# Sequence edits at the interface between a nanobody and a Mur ligase domain-containing protein

The starting design is a nanobody (VHH) modelled against a Mur ligase domain-containing protein from Nocardioides sp., of which the sequence shown may be a single domain. All structures and effects on binding described here come from computational prediction, not laboratory measurement.

Target sequence: MEGSDVAAGLSARPVRPPLTPFRQIVDWLAAEAPVHADGDPTTLITGISLNSTRIVPGDLYAALPGAFTHGAEFARQALASGAVAVLTDSVGATMVPTGTPVAVVDAPRPLLGSLAAKI

Starting design: QVQLVESGGGLVQAGGSLRLSCAASGSILSIYFVGWYRQAPGKQREVVATSSSDGTTYYADSVKGRFTISRDNDKNTVDLQMNNLKPEDTADYYCRAVRFPRRWSRDDYWGQGTQVTVSS

This is the structural model for those sequences.
């Protein structure tokens, strides 16, 4: 919010996009598939991206296995561009820097549609 | 606690083969995601091959068709068969075991590493 006073008497701290705690992301995933997670559950997420070159600050980066490379190989780049958390599979989880909020599911791709609708 | 001990590293000529072995103590590997990782001088550590607890395997593109990961749950080991070795495979090789015992919990163990040198 450009030029606005975020702290003006509100019980929440609003920003332009809705804010979703990482714990909530994990809870939504858990309703559809077994999920594991690590990192700060209070990290706030404002969007989702599958493309490490089009990260918006506040994004959850969905790091998917691909035909030639695993998307988690670009996790450092995504984080440097402003991603705050990663959704990936077990292989990808081992590529994400220690301390990064990471959600781990067997198959992330089928879950992305419903997750994106809720963010 | 899990302790991981690698063996089998050494010097080999290009085109040759080595078999790395990782033995675990302190817990059973059958409940862990296990893998081999490597780090060449001046580079970041990278995944080489992994085996999930259900037996699903993953290989980095640079090693597909040349390396084979296998685990033996009875012996509590995970091995990496490395064939057709190239100078660019020269690195320290590390065994790793990872599990998530609860939704918000991570156990993550590394071995000390074993050096592989591939001469031209």
């Amino acid at each position: 919010m450009e030029g606005s006073d975020v702290a003006a008497g509100l019980s929440a701290r609003p920003v332009r996009p809705p804010l979703t705690p990482f714990r909530q992301i994990v809870d939504w995933l858990a309703a559809e598939a077994p999920v594991h997670a690590d990192g700060d559950p209070t990290t706030l997420i404002t969007g989702i991206s599958l493309n490490s070159t089009r990260i918006v600050p506040g994004d959850l980066y969905a790091a998917l296995p691909g035909a030639f490379t695993h998307g988690a190989e670009f996790a450092r780049q995504a984080l440097a561009s402003g991603a705050v958390a990663v959704l990936t599979d077990s292989v990808g989880a081992t590529m994400v820097p220690t301390g990064t909020p990471v959600a781990v599911v067997d198959a992330p791709r089928p879950l992305l549609g419903s997750l994106a609708a809720k963010i | 606690q899990v302790q991981l001990v690698e063996s089998g590293g050494g010097l080999v000529q290009a085109g040759g083969s080595l078999r790395l072995s990782c033995a675990a103590s302190g817990s059973i590997l059958s409940i862990y995601f296990v893998g081999w990782y490597r780090q060449a001088p001046g580079k970041q550590r990278e995944v080489v091959a992994t085996s999930s607890s259900d037996g699903t395997t993953y290989y980095a593109d640079s090693v597909k068709g040349r390396f084979t990961i296998s685990r033996d749950n009875d012996k509590n080991t995970v091995d990496l068969q490395m064939n057709n070795l190239k100078p660019e495979d020269t690195a320290d090789y590390y065994c790793r075991a990872v599990r998530f015992p609860r939704r918000w919990s991570r156990d993550d163990y590394w071995g000390q590493g074993t050096q592989v040198t591939v001469s031209s």

Residues are numbered sequentially along each chain, not by an antibody convention. The binder sits across two patches. At the first, its Phe33 (CDR1), Tyr58 (CDR2), Arg96 (CDR3) and framework residues Tyr37 and Val47 surround a helical stretch of the target bearing Ser90, Val91, Thr94 and Met95.

At the second, CDR3 lies along the target strand from His36 to Asp38. Binder Phe100 meets target His36 and Val104, binder Arg103 forms a backbone hydrogen bond with target Ala37, and binder Arg106 rests against target Asp38. The binder's Trp104 lies among target Phe22, Arg23, Val26, Ala37, Asp38 and Pro41. Each variant is built from, and compared with, the best design so far, called the baseline.

## 1. F100I

F100I gives a much worse predicted binder. In the baseline, this CDR3 ring lies against target His36 and Val104. Isoleucine remains hydrophobic but is smaller and branched, and may fit poorly in this version of the loop. The variant cannot be placed reliably on the target, so the cause is uncertain.

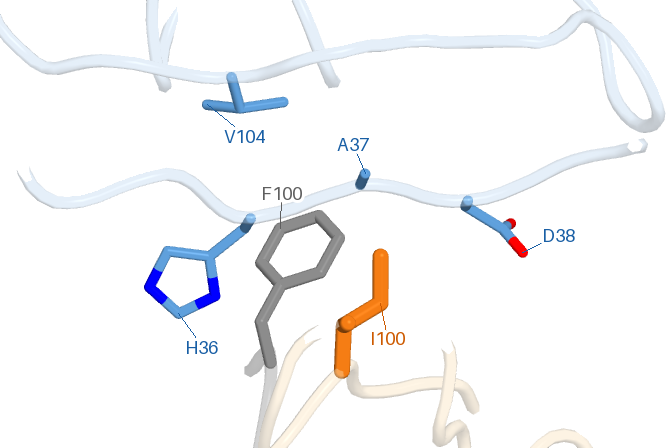
F100I beside target His36, Ala37, Asp38 and Val104, with the old side chain gray, the new one orange and target residues blue. Throughout, dashed lines are the polar contacts of just the one model drawn; only those that persist from model to model count as bonds in the text.

## 2. F33T/F100I/P101S/R103L

The F33T/F100I/P101S/R103L variant is predicted to be strongly affinity-reducing. It alters binder Phe33 at the target helix, along with binder Phe100 and Arg103 by the strand; binder Pro101 has no stable contact to lose. No dependable model of the complex emerges, and the loss cannot be apportioned among the edits.

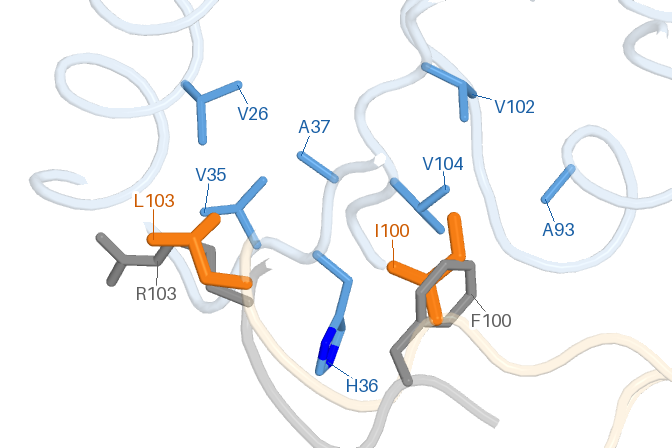
R103L and F100I near target Val26, Val35, His36, Ala37 and Val104.

## 3. T50W/R96Y/R102H/R103Q

For T50W/R96Y/R102H/R103Q, computed affinity falls far below the baseline. Binder Arg96 originally hydrogen-bonds to the backbone of target Thr94, while binder Thr50 and Arg102 only graze target Val91 and His36, respectively. Replacing three arginines and adding a bulky ring could disturb both patches, although the variant's position is too uncertain to confirm this.

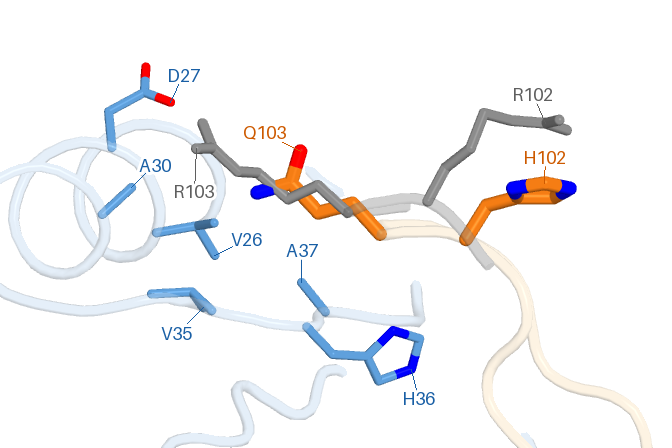
R103Q and R102H near target Val26, Asp27, Val35 and His36.

## 4. R103G

Carrying R103G, the binder is expected to bind much more loosely. Its Arg103 lies against target Val26 and Val35 and pairs its backbone with target Ala37. Glycine removes the side chain and adds flexibility, either of which might explain why no well-defined complex is found. The starting design remains the baseline.

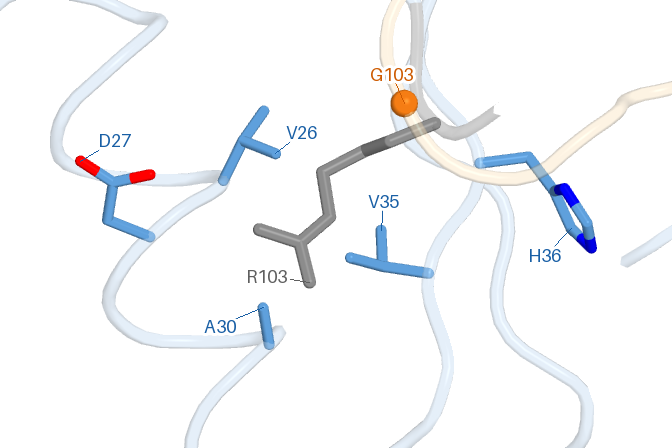
R103G near target Val26, Asp27, Ala30 and Val35.

## 5. V98L/F100I/P101K/S105G

With V98L/F100I/P101K/S105G, predicted binding improves, and all four edits enter the baseline. Binder Leu98 reaches target Thr94 more fully than valine, and binder Ile100 contacts target His36, Ala37 and Val104. Binder Lys101 and Gly105 both form backbone hydrogen bonds with target Ala37.

Nearby, binder Arg102 settles against target His36 and binder Arg103 gains a salt bridge to target Asp27, although binder Tyr37 loses target Thr94. Replacing proline frees a backbone NH and glycine permits tighter turns, which plausibly helps the loop pair with the strand. Since F100I alone is harmful, its effect appears to depend on the accompanying edits.

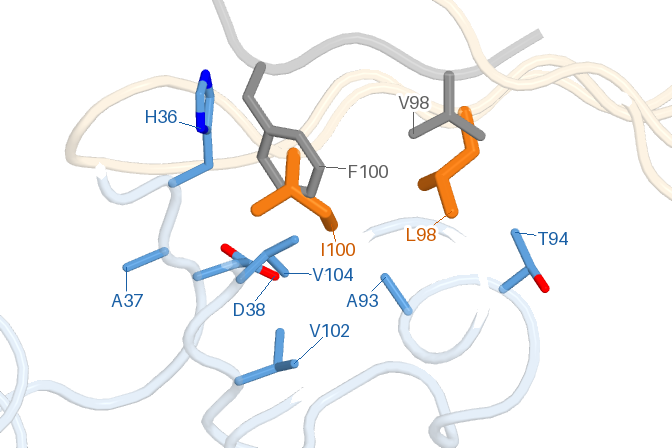
F100I and V98L near target His36, Ala37, Thr94 and Val104.

## 6. R102H/R103S/R106H/D108E

With R102H/R103S/R106H/D108E, the modelled binder holds the target far less firmly. In the baseline, binder Arg103 and Arg106 form salt bridges with target Asp27 and Asp38, respectively. Serine and a mostly neutral histidine are poor substitutes for those charges. This explanation is tentative, because the variant has no reliable placement and also changes binder Arg102 and the peripheral Asp108.

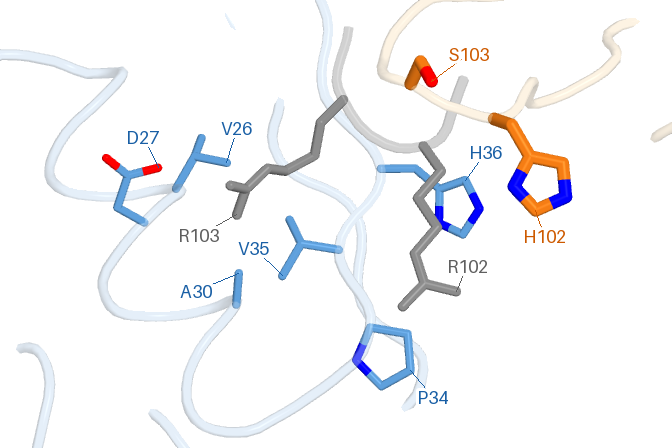
R103S and R102H, laid onto the earlier design's pose, near target Val26, Asp27, Ala30 and His36.

## 7. R106N

R106N yields a much worse binder in the prediction. Binder Arg106 both lies against target Asp38 and pairs with its negative charge, whereas asparagine is shorter and neutral. No trustworthy complex is obtained, but this isolated edit suggests that reach or positive charge matters here.

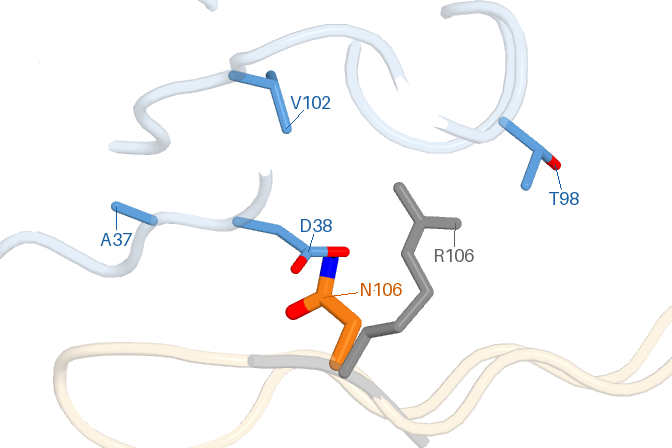
R106N near target Ala37, Asp38, Thr98 and Val102.

## 8. F33G/I100W/K101R/G105Y

The F33G/I100W/K101R/G105Y variant is computed to reduce affinity greatly. Binder Trp100 keeps the isoleucine's partners and adds target Asp38, but binder Arg101 and Tyr105 lack the backbone bonds to target Ala37, which pairs with binder Arg103 instead. Binder Gly33 also loses hold of target Ser90 and Thr94. The larger ring apparently cannot offset these losses.

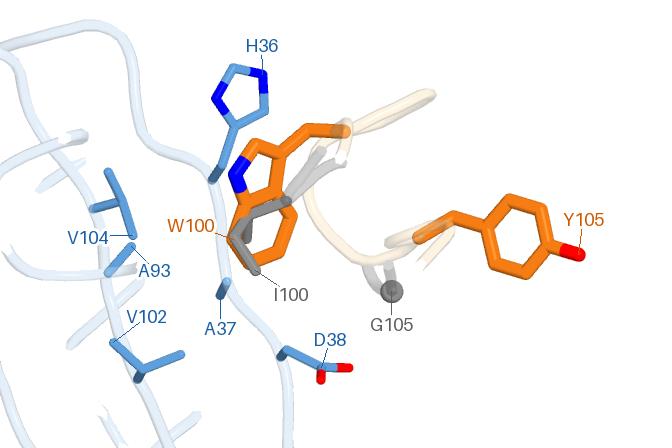
I100W and G105Y near target His36, Ala37, Asp38 and Val104.

## 9. G105K

For G105K, predicted affinity drops steeply relative to the baseline. Binder Gly105 comes close enough to target Ala37 for their backbones to hydrogen-bond. A long, charged side chain may be hard to accommodate there, though the variant gives no settled arrangement to inspect.

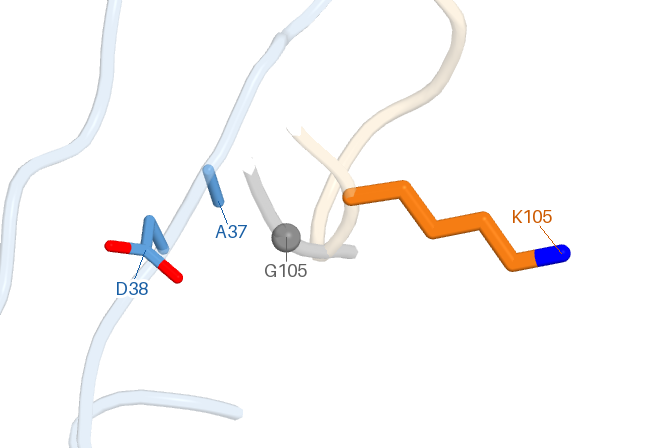
G105K, laid onto the earlier design's pose, beside target Ala37 and Asp38.

## 10. F33T

Carrying F33T, the binder is predicted to bind more tightly, and the edit is carried forward. Binder Phe33 contacts target Ser90 and Thr94, whereas threonine keeps only the latter. Binder Ser52 now hydrogen-bonds to target Ser90, and binder Leu98 reaches target Ala93. The smaller residue may let its neighbours approach the helix, outweighing binder Arg103's lost contacts with target Val26 and Asp27.

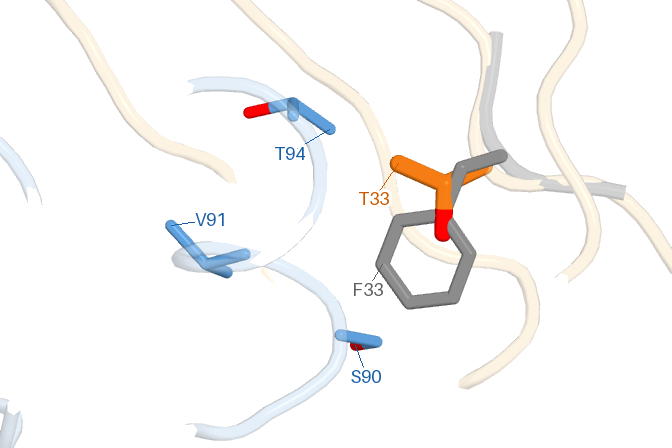
F33T beside target Ser90, Val91 and Thr94.

## 11. I100A

With I100A, modelled binding weakens sharply. Binder Ile100 spans target His36, Ala37, Asp38 and Val104, of which alanine reaches only His36. Contacts from binder Thr33, Ser52 and Leu98 to the helix are also lost, despite new hydrogen bonds elsewhere. The position seems to need more hydrophobic bulk than a methyl group offers.

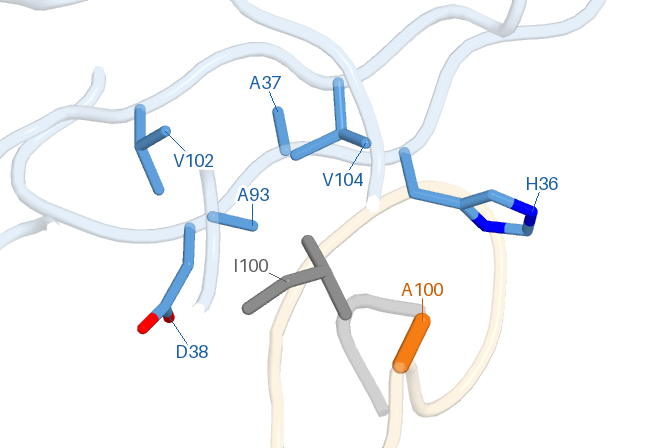
I100A near target His36, Ala37, Asp38 and Val104.

## 12. G105V

With G105V, the binder is expected to hold the target much less firmly. Valine only skims target Ala37, and the backbone bonds to that residue from binder positions 101 and 105 disappear. Binder Ile100 also loses target Val104. A branched, nonpolar residue here appears to shift the wider loop.

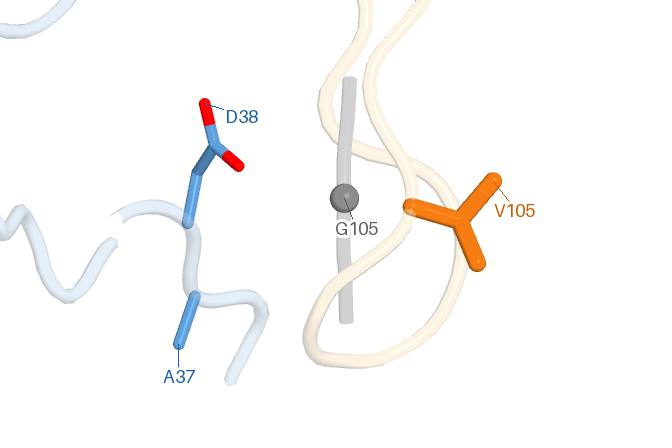
G105V beside target Ala37 and Asp38.

## 13. T56I/I100F/G105S/R106S

T56I/I100F/G105S/R106S makes a worse predicted binder. Binder Ile56 gains firmer contact with target Val91, and binder Phe100 exchanges target Ala37 and Asp38 for Ala93. Binder Ser105 lacks the backbone bond to target Ala37, while binder Ser106 offers target Asp38 a hydrogen bond in place of a salt bridge. Poorer engagement of the strand is a likely cause, though no edit is isolated.

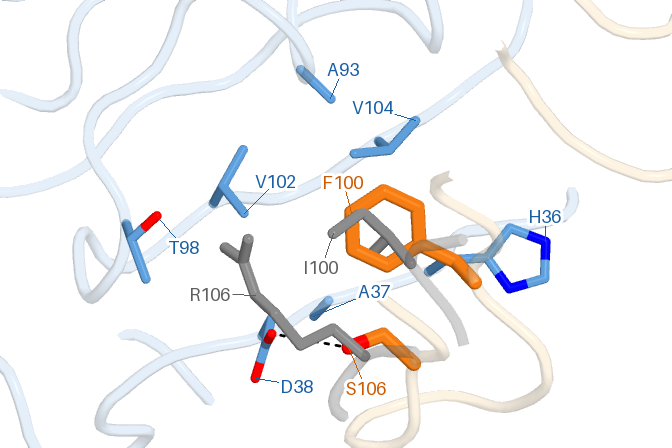
I100F and R106S near target His36, Asp38, Ala93 and Val104.

## 14. Y58G/K101E/R102K/W104Y

In the model, Y58G/K101E/R102K/W104Y is a severely affinity-reducing change. It removes binder Tyr58, which covers target Val91 and Met95 and hydrogen-bonds to target Glu73. It also shrinks binder Trp104, which lies between target Phe22 and Pro41 and bonds to the backbone of target Gly39. Lost aromatic surface may be responsible, as may the charge reversal at binder position 101, but no credible complex is available to distinguish them.

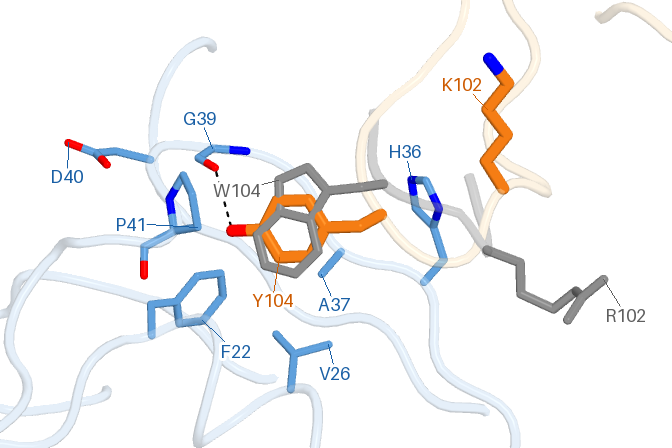
W104Y and R102K near target Phe22, Val26, His36, Gly39 and Pro41.

## 15. Y58F

Carrying Y58F, the binder is predicted to bind much like the baseline, and the edit is not kept. Phenylalanine loses the hydrogen bond to target Glu73 but still touches that residue, along with target Val91 and Met95. The hydroxyl thus seems dispensable, although a regained salt bridge between binder Arg103 and target Asp27 may compensate.

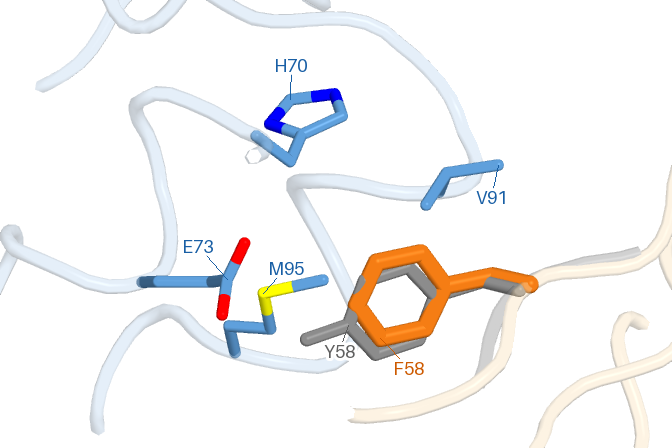
Y58F near target His70, Glu73, Val91 and Met95.

## 16. K101P

With K101P, computed binding weakens greatly. The backbone bond from binder Lys101 to target Ala37 gives way to one with target His36, and binder Ile100 loses target Val104. Proline has no amide hydrogen and restricts the chain, so the result supports the inference that this position contributes through its backbone.

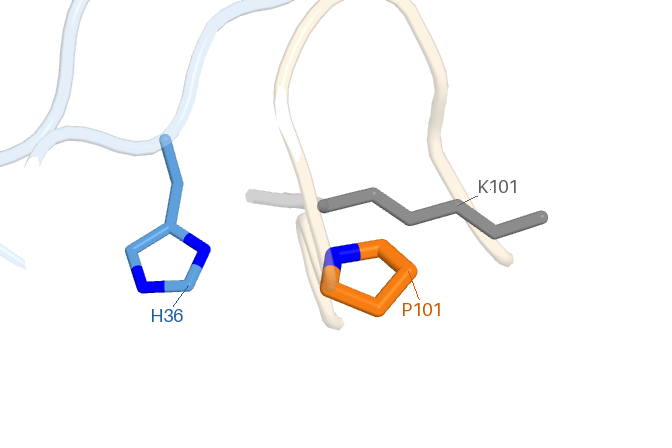
K101P beside target His36.

## 17. G105T

With G105T, the modelled binder holds the target about as firmly, and the baseline keeps glycine. Threonine gives up the bond to target Ala37, but its backbone bonds to target Asp38, while binder Thr50 and Tyr58 gain contacts. Glycine is therefore not obligatory. The substitute bond may explain why threonine is tolerated when the similarly shaped valine is not.

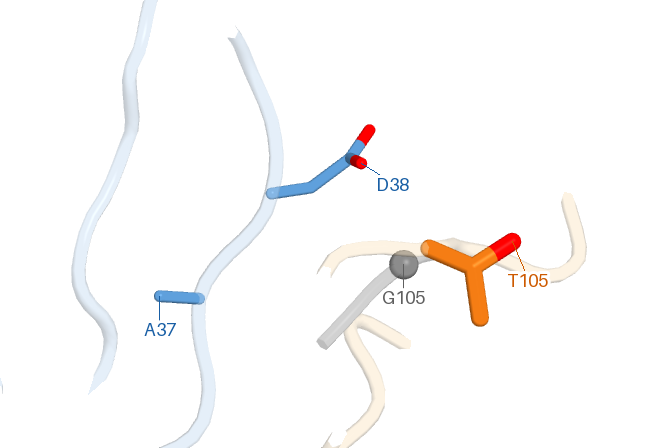
G105T beside target Ala37 and Asp38.

## 18. T56E

For T56E, predicted affinity stays level, and the edit is not retained. Either side chain at this CDR2 position only brushes target Val91, consistent with a tolerant site at the rim. Binder Ser52 loses its bond to target Ser90 and binder Asp54 approaches the like-charged target Asp106, without evident net cost.

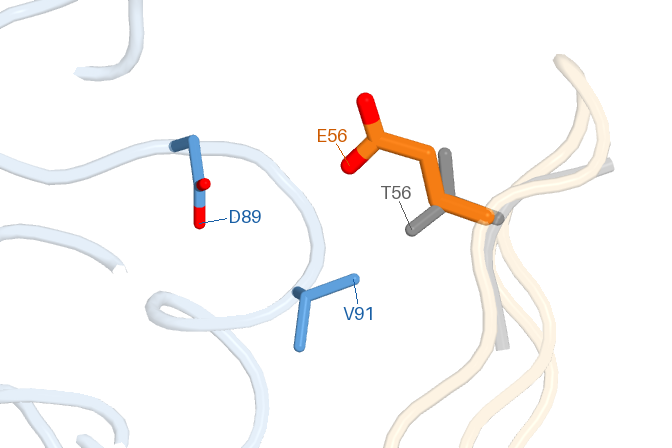
T56E near target Asp89 and Val91.

## 19. S52T

Carrying S52T, the binder is expected to bind more tightly, and the variant becomes the baseline. The hydrogen bond from binder Ser52 to target Ser90 is replaced by close packing, perhaps through threonine's added methyl group, and binder Arg103 regains its salt bridge to target Asp27. However, binder Thr33 and Thr50 lose target Thr94, and binder Asp54 nears target Asp106. These mixed changes do not fully explain the gain.

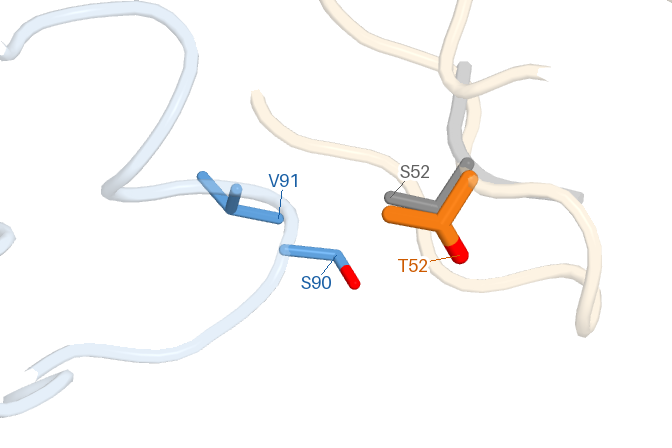
S52T beside target Ser90 and Val91.

## The resulting design and the target's preferences

The best design overall carries F33T/S52T/V98L/F100I/P101K/S105G. It is predicted to bind far better than the starting design, and its interface is modelled with confidence.

Final design: QVQLVESGGGLVQAGGSLRLSCAASGSILSIYTVGWYRQAPGKQREVVATSTSDGTTYYADSVKGRFTISRDNDKNTVDLQMNNLKPEDTADYYCRALRIKRRWGRDDYWGQGTQVTVSS

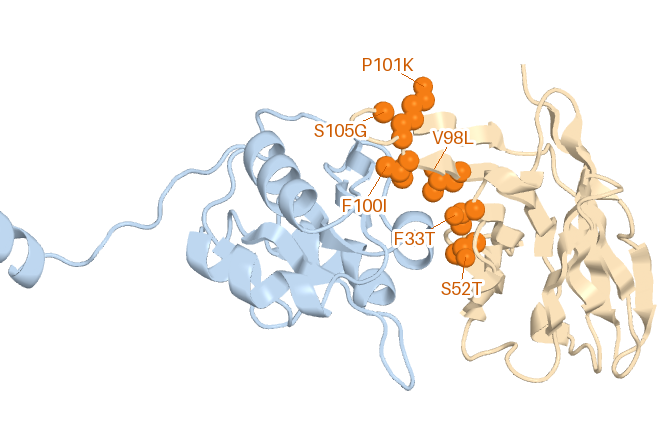
The whole final complex, with the target pale blue, the binder pale orange and side chains that differ from the start as orange spheres.

The predictions favor a CDR3 whose backbone pairs with the target strand at Ala37. In the binder, this means avoiding proline at 101 and using glycine or threonine, but not valine or lysine, at 105. Binder position 100 calls for a substantial hydrophobic side chain, with isoleucine favored only alongside the other loop edits. Binder Arg103 and Arg106 are best kept opposite target Asp27 and Asp38. Binder Trp104 makes broad contact around target Phe22, Val26 and Pro41, although its contribution is never tested alone.

At the target helix, the predictions favor compact threonines at binder positions 33 and 52. Binder Leu98 covers target Ala93 and Thr94, and either tyrosine or phenylalanine serves at binder position 58, over target Val91 and Met95. The main changes to avoid are those that strip these CDR3 arginines, hollow out binder position 100, or break the backbone pairing with the strand for the sake of extra side-chain bulk.